Biochemist: This site poses a mixed chemical problem. Leucines, an isoleucine and aromatic rings lie along a helical surface, with acids and bases scattered among them. A binder has to cover the grease without burying a charge that lacks a partner. The target is a Crp/Fnr family transcriptional regulator from Thiohalocapsa, and the sequence may be only one domain of it.
Target: MSIDAAISQCPVFQGVPLTRARALLAGGQQRTIATGEILIDEGLPNEHLHLVLSGRLRVMLPINESRFRTVHLADLEMGALTGEYSAFDQRPASARVSAVETTVLLSQRAHAFTAALDQDPETAKHVYRNLLELLIERLRATDAEAEVIIPV
The starting binder is a 65-residue minibinder with three helices.
Starting binder: DYDEFDELAELLREFVRRSDGDADDFARFFRSLLRFFLRAAYSGRNPRPYIRRLISILKKFLRRQ

Structural biologist: One caution first: the complexes are computer models, and every verdict on binding is a prediction drawn from them, not a measurement.

Biochemist: Then take p.Phe5Tyr/p.Ala9Val, both in helix 1. Phe5 lies against the target's Ile136, Leu139, Arg140 and Asp143, while Ala9 just reaches Ile136. What does the pair do?

Structural biologist: Computed binding goes up, so both swaps enter the current lead. Tyr5 keeps most of the old contact and adds a hydrogen bond to Asp143; Val9 covers Ile136 and Glu133. A ring with a hydroxyl plausibly suits a spot that is part grease, part acid, but the swaps came together and neither can claim the gain.

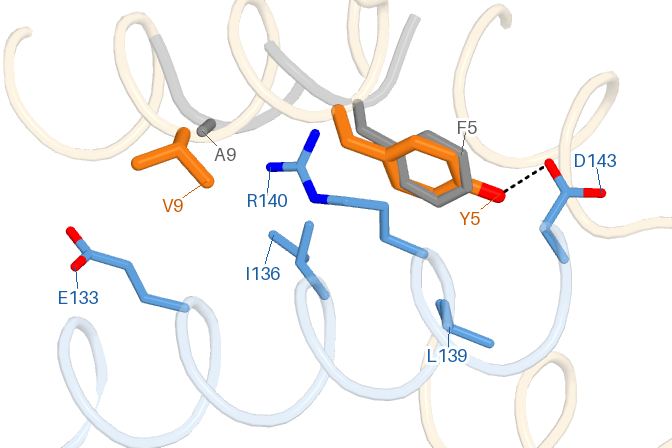
Close-up of p.Phe5Tyr/p.Ala9Val, with the old side chains gray, the new ones orange, and the target's Glu133, Ile136, Leu139, Arg140 and Asp143 blue. Here and below, any dashes link polar atoms that lie close in one sampled model; the text counts only contacts that most of the models share.

Biochemist: Next is p.Arg35Met/p.Pro47Glu. In helix 2, the Arg35 side chain hydrogen-bonds to the backbone of the target's Phe88. Pro47, in helix 3, only grazes Leu139.

Structural biologist: This pair is expected to hurt, and the current lead stays as it was. Met35 rests on Phe88 and Asp89 but cannot replace the hydrogen bond, and Glu47 finds no lasting partner. The lost hydrogen bond may matter, though the double swap leaves the blame unassigned.

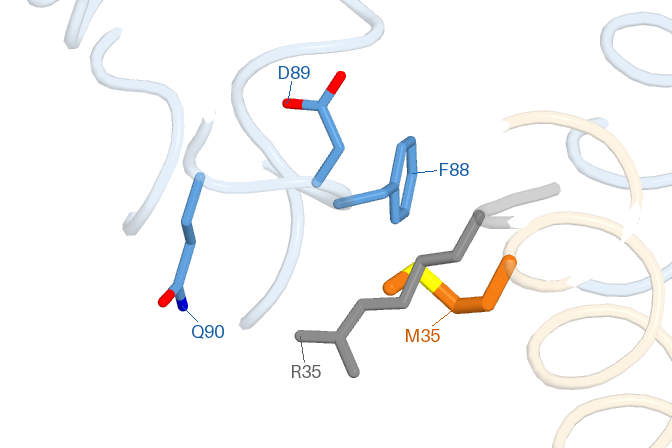
Close-up of p.Arg35Met, with the target's Phe88, Asp89 and Gln90.

Biochemist: What about p.Phe30His, in helix 2? Phe30 sits against the target's Tyr128 and Leu132.

Structural biologist: With His30 the binder is far less likely to bind, by the model, so Phe30 stays. The model doesn't settle on a reliable placement, so new contacts can't be read. Histidine is more polar than phenylalanine, which probably suits a neighbor like Leu132 poorly.

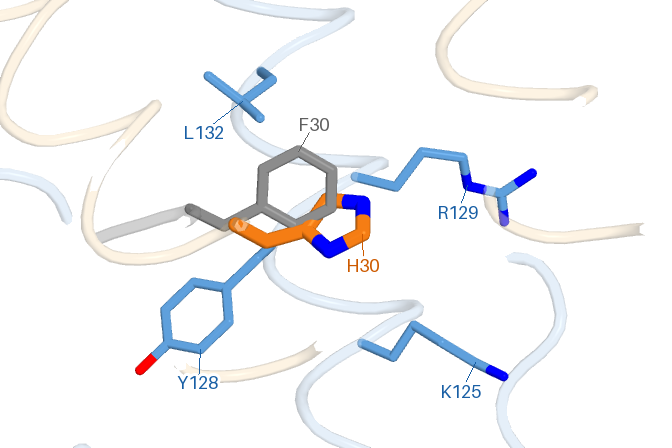
Close-up of p.Phe30His, with the target's Lys125, Tyr128, Arg129 and Leu132.

Biochemist: One position along is p.Arg31Tyr. Arg31 forms a salt bridge with the target's Asp118.

Structural biologist: Predicted affinity decreases sharply, and the swap is dropped. Tyr31 does lie against Phe88 and Tyr128, yet it has no positive charge to offer Asp118. Losing that charge pairing is the likeliest reason.

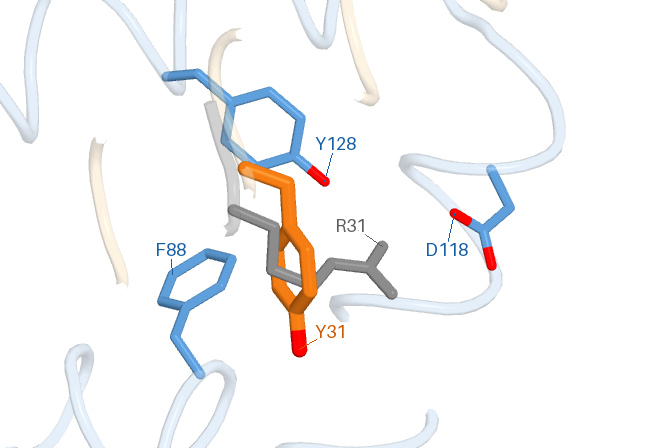
Close-up of p.Arg31Tyr, with the target's Phe88, Asp118 and Tyr128.

Biochemist: Now p.Phe37Leu, also in helix 2. The Phe37 ring spreads over the target's Leu132, Leu135, Ile136 and Leu139.

Structural biologist: The leucine version outperforms the current lead in silico and replaces it. Leu37 itself touches less, only Leu135 and Ile136, while the binder's Tyr5 regains contact with Asp143 and Pro47 with Leu139. Perhaps a smaller greasy side chain lets its neighbors settle closer.

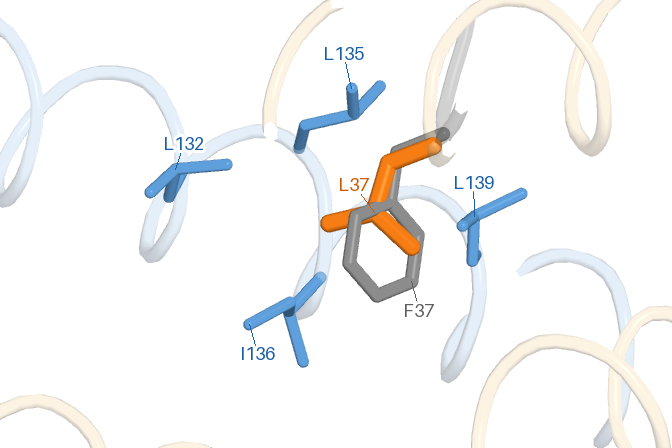
Close-up of p.Phe37Leu, with the target's Leu132, Leu135, Ile136 and Leu139.

Biochemist: Stay there with p.Leu37Asn. The residue being replaced covers Leu135 and Ile136 of the target.

Structural biologist: Computed binding goes down a long way, so Leu37 is kept. Asn37 makes only slight contact with Leu135, and the hydrogen bonds from Arg31 to Tyr128 and from Arg35 to the Phe88 backbone vanish too. A polar amide is a poor match for leucine and isoleucine, which likely accounts for much of this.

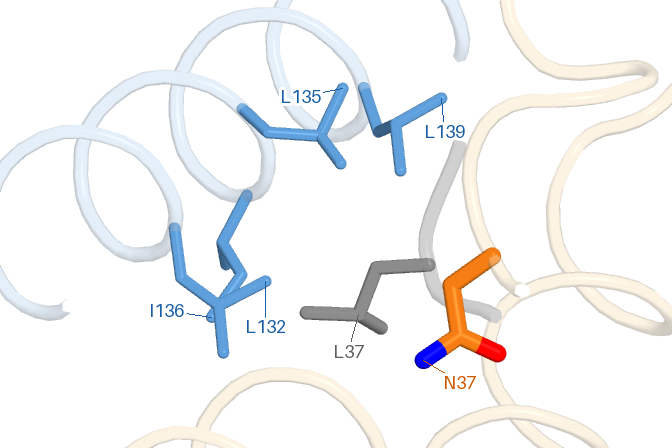
Close-up of p.Leu37Asn, with the target's Leu132, Leu135, Ile136 and Leu139.

Biochemist: Then p.Asp24Glu, near the start of helix 2. Asp24 only brushes the target's Pro121.

Structural biologist: Predicted affinity hardly moves, and the current lead keeps Asp24. Glu24 holds no steady contact with the target. The charge is unchanged and there was little contact to lose, which fits a flat result.

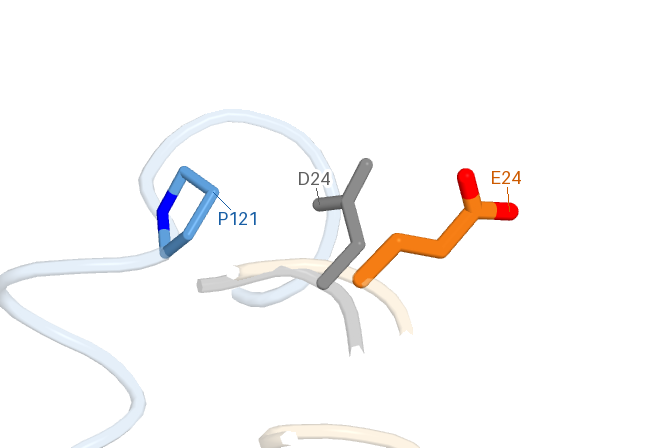
Close-up of p.Asp24Glu, with the target's Pro121.

Biochemist: And p.Leu34Glu, in the middle of helix 2? Leu34 is in contact with the target's Tyr85, Phe88, Leu131 and Leu132.

Structural biologist: That step is expected to hurt badly, and it is rejected. The whole binder shifts in the model. Glu34 still touches Tyr85 and hydrogen-bonds to Ser94, but it sits near Asp89, another negative charge, and leaves the leucines behind. An acid in place of grease, close to a second acid, is a reasonable explanation.

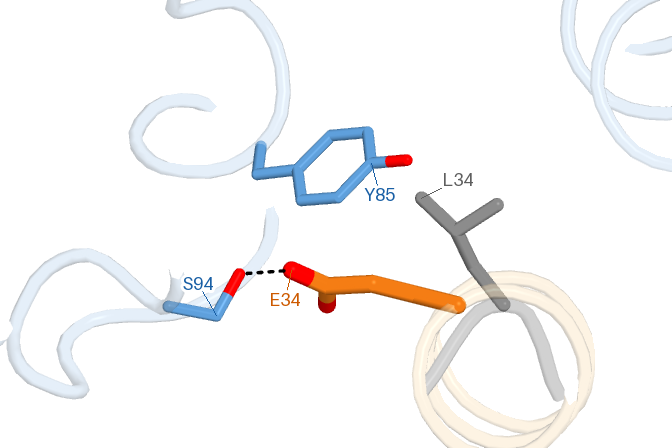
Close-up of p.Leu34Glu, with the old binder laid onto the new pose and the target's Tyr85 and Ser94.

Biochemist: Further along helix 2 comes p.Leu38Gln. Leu38 meets the target's Tyr85, Asp89 and Leu135.

Structural biologist: Gln38 underperforms the current lead in silico by a wide margin, so Leu38 remains. Only the Tyr85 contact survives, and the binder's Pro47 also loses touch with Leu139 and Asp143. A polar side chain probably gives up too much against Leu135.

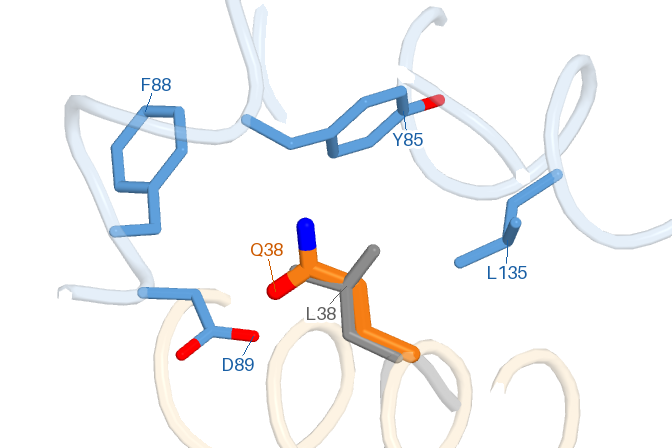
Close-up of p.Leu38Gln, with the target's Tyr85, Phe88, Asp89 and Leu135.

Biochemist: Back to position 37 with a subtler change, p.Leu37Ile. The leucine still rests on Leu135 and Ile136.

Structural biologist: By the model, the isoleucine version is less likely to bind, and the current lead holds. Ile37 touches Leu135 and Leu139 but no longer Ile136, though the binder's Ala41 picks up Leu139. The two side chains are equally greasy and equal in size, so their different branching is the natural suspect.

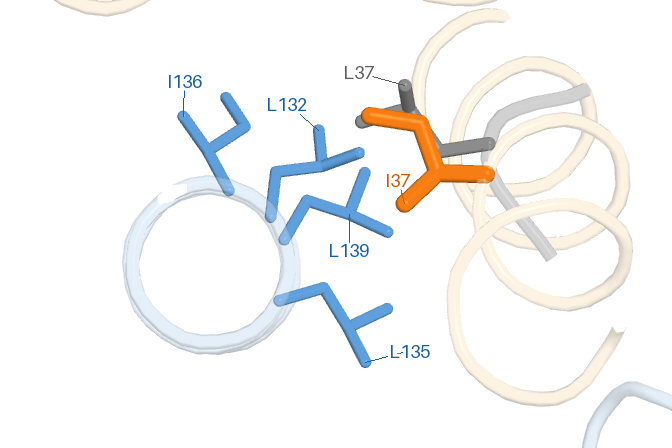
Close-up of p.Leu37Ile, with the target's Leu132, Leu135, Ile136 and Leu139.

Biochemist: What of p.Tyr42Lys, toward the end of helix 2? Tyr42 lies against the target's Arg91 and Ser94.

Structural biologist: Computed binding stays about level, so the swap is not adopted. Lys42 gives up those contacts and forms a salt bridge with Asp89. One kind of contact seems to pay for the other.

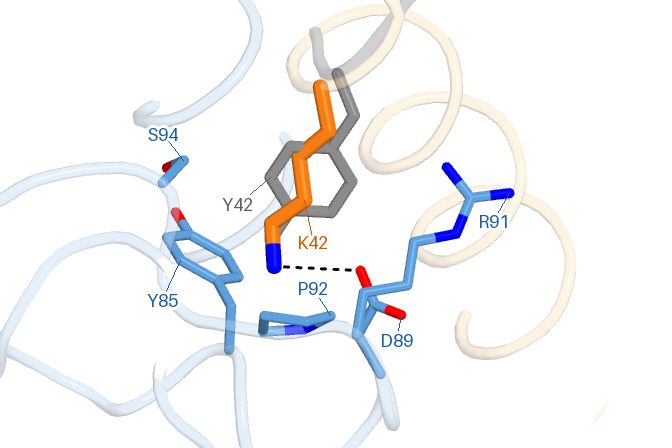
Close-up of p.Tyr42Lys, with the target's Tyr85, Asp89, Arg91, Pro92 and Ser94.

Biochemist: Position 24 again, this time p.Asp24Asn, which removes the charge. Asp24 still has only a passing contact with Pro121.

Structural biologist: The model sees no real difference, and Asp24 stays. Asn24 rests more fully on Pro121. Proline carries no charge, so dropping one beside it may simply matter little.

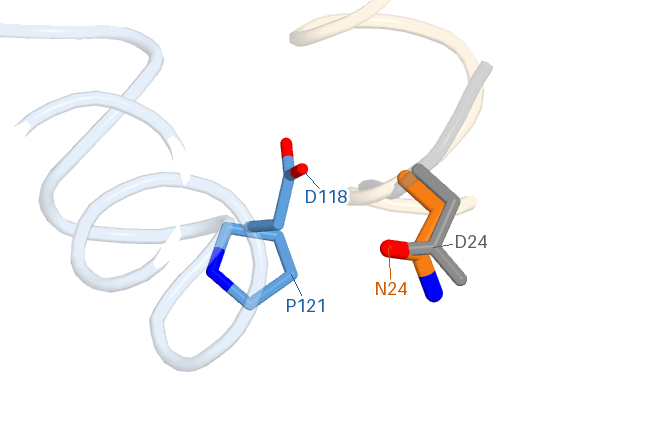
Close-up of p.Asp24Asn, with the target's Asp118 and Pro121.

Biochemist: In helix 1, consider p.Leu8Ala. Leu8 sits on the target's Ile136.

Structural biologist: The alanine version is more likely to bind, by the model, and becomes the current lead. Ala8 scarcely reaches Ile136, but the binder's Leu54, in helix 3, now covers that residue, and Arg35 lies against Phe88. The smaller side chain may make room for Leu54, though the contacts alone don't fully explain the gain.

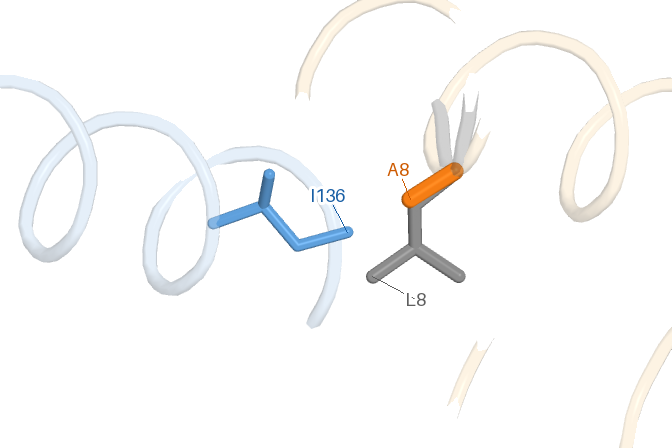
Close-up of p.Leu8Ala, with the target's Ile136.

Biochemist: Now p.Tyr42Phe, which strips off the hydroxyl. In the current lead, Tyr42 hydrogen-bonds to Asp89 and touches Arg91 and Ser94.

Structural biologist: Predicted affinity is essentially unchanged, so Tyr42 is retained. Phe42 keeps only Ser94, while the binder's Arg48 gains contact with Asp143 and Leu34 loses Tyr128. The hydrogen bond to Asp89 appears to contribute little overall.

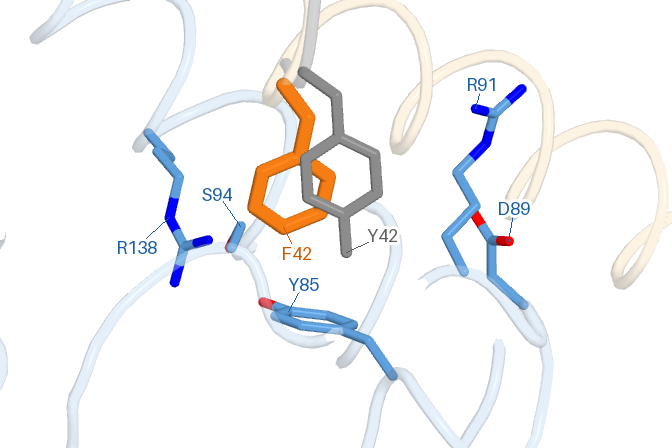
Close-up of p.Tyr42Phe, with the target's Tyr85, Asp89, Arg91, Ser94 and Arg138.

Biochemist: Two changes in helix 2 next, p.Phe30Tyr/p.Leu33Asp. Phe30 contacts Tyr128 and Leu132 of the target, and Leu33 also leans on Leu132.

Structural biologist: Together they are expected to hurt severely, and neither is carried forward. Tyr30 holds both of the old contacts, but Asp33 finds nothing steady, and the binder's Arg31 loses its contacts with Phe88 and Tyr128. An acid is a poor substitute for grease beside Leu132, so Asp33 is suspect, but the pair was never split.

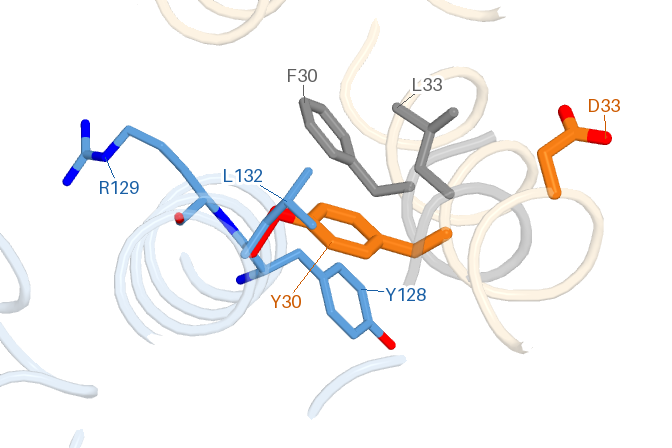
Close-up of p.Phe30Tyr/p.Leu33Asp, with the target's Tyr128, Arg129 and Leu132.

Biochemist: Then p.Phe30Leu on its own, with the ring still resting on Tyr128 and Leu132.

Structural biologist: Computed binding goes up, and Leu30 joins the current lead. It touches Lys125 as well as Tyr128 and Leu132. Nearby, the binder's Ser19 hydrogen-bonds to Lys125, and Asp24 and Ala27 now meet Pro121, although Ala40 lets go of Leu139. A more compact greasy side chain may allow this end of the helix to sit closer.

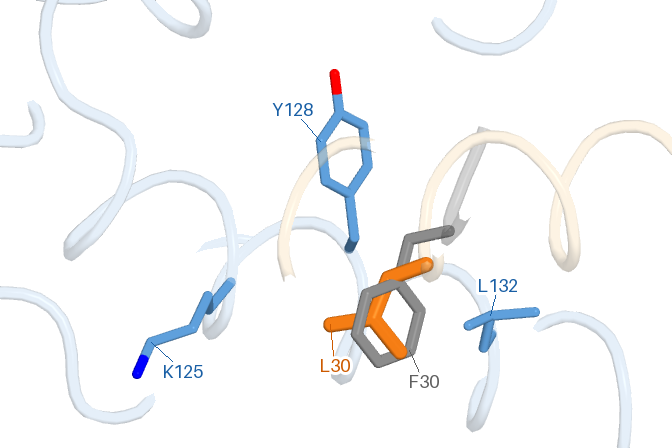
Close-up of p.Phe30Leu, with the target's Lys125, Tyr128 and Leu132.

Biochemist: That changes the surroundings of position 24, where Asp24 now lies against Pro121. How does p.Asp24Glu do here?

Structural biologist: It neither outperforms nor underperforms the current lead in silico, so Asp24 stays. Glu24 keeps the Pro121 contact, and the binder's Asp6 drifts near the target's Glu137, a like charge. With charge and contact both preserved at position 24, a flat result is reasonable.

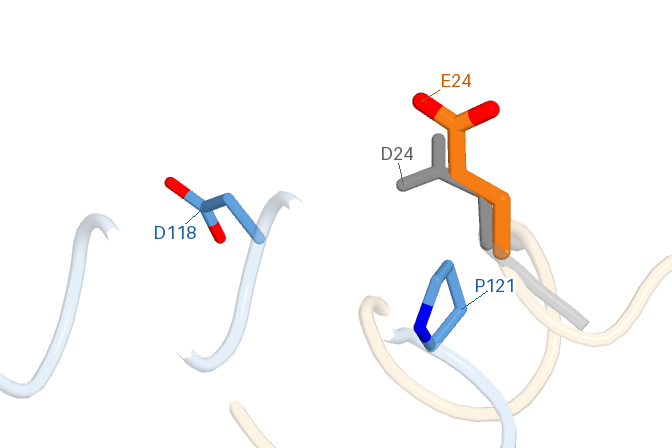
Close-up of p.Asp24Glu, with the target's Asp118 and Pro121.

Biochemist: In helix 3, take p.Ile51Lys. Ile51 rests on the target's Ile136.

Structural biologist: This one is predicted to bind less well, and the current lead is unchanged. Lys51 reaches Leu139 and hydrogen-bonds to Thr142, both side chain and backbone. The binder's Ile55 and Leu58 take over at Ile136, but Leu37 leaves it, Tyr42 loses its hydrogen bond to Asp89, and Pro47 loses Leu139. The new hydrogen bonds probably don't repay a charge put where grease met grease.

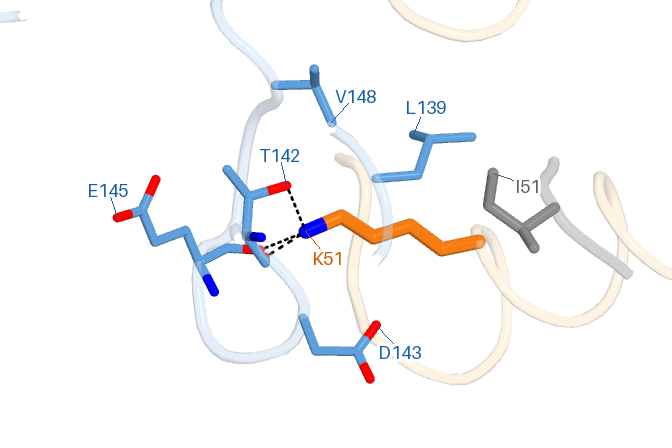
Close-up of p.Ile51Lys, with the old binder laid onto the new pose and the target's Leu139, Thr142, Asp143, Glu145 and Val148.

Biochemist: And p.Arg39Gly, on helix 2? Arg39 has no steady contact with the target in the current lead.

Structural biologist: The prediction is a near tie, so Arg39 stays. Gly39 comes only marginally close to the target's Arg91. With no contact to give up, the side chain probably has little to lose.

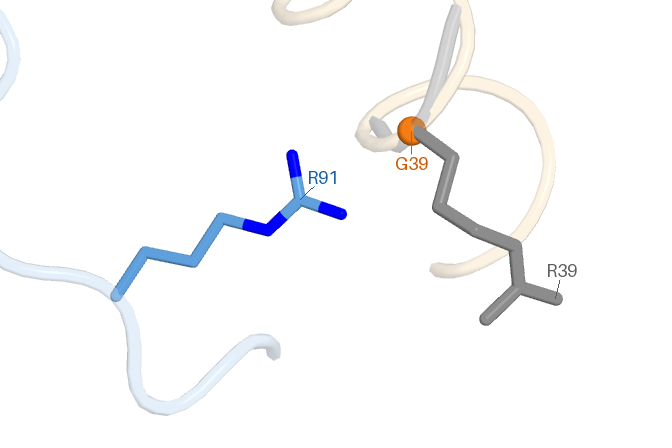
Close-up of p.Arg39Gly, with the target's Arg91.

Biochemist: Which design stands as the overall best, then?

Structural biologist: The current lead, carrying Tyr5, Ala8, Val9, Leu30 and Leu37. It is predicted to bind far better than the starting binder, and its modeled interface is confident.
Final binder: DYDEYDEAVELLREFVRRSDGDADDFARFLRSLLRFLLRAAYSGRNPRPYIRRLISILKKFLRRQ

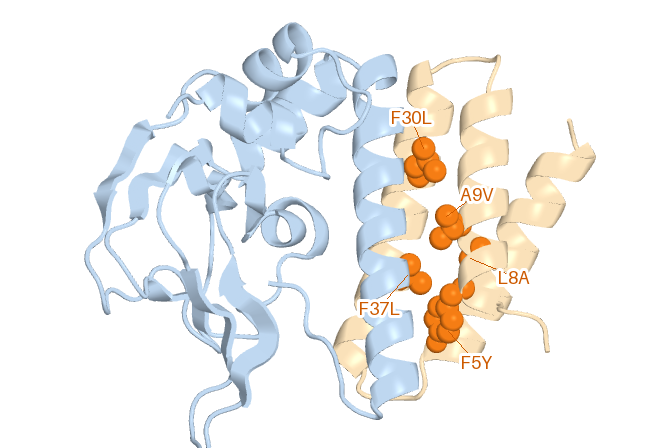
The whole final complex, with the target pale blue, the binder pale orange, and the side chains that differ from the start shown as orange spheres.

Biochemist: So what does this target want from a binder?

Structural biologist: The predictions favor a greasy stripe along helix 2, facing the target's Tyr85, Phe88, Leu131, Leu132, Leu135 and Ile136. Position 37 is the best mapped: leucine beats phenylalanine and isoleucine, and asparagine does far worse. Positions 34 and 38 also favor leucine over the one polar residue tried at each. At position 30, leucine beats phenylalanine and histidine fails badly; tyrosine was tried only alongside Asp33, so its own effect is unknown.

Biochemist: And around that stripe?

Structural biologist: Keep Arg31 opposite Asp118. In helix 3, isoleucine at 51 is favored over lysine near Ile136. In helix 1, position 8 favors alanine over leucine, so more grease is not always better. Tyr5 and Val9 are favored as a pair, and keeping Arg35 and Pro47 is prudent, though their swaps were never separated. Asp3 and Asp6 pair with Arg140, Arg13 with Glu133, and Arg48 with Asp143; those salt bridges look sensible, but no swap tests them.

Biochemist: Where is there freedom, and what should be avoided?

Structural biologist: Positions 24, 39 and 42 tolerate the changes tried, so they are places to adjust other properties. Avoid polar or charged side chains against the leucines and Ile136, and avoid placing an acid near Asp89. Above all, don't judge a swap by its own contacts alone: Leu37 and Ala8 each touch less than the residue they replace, yet both are predicted to improve binding.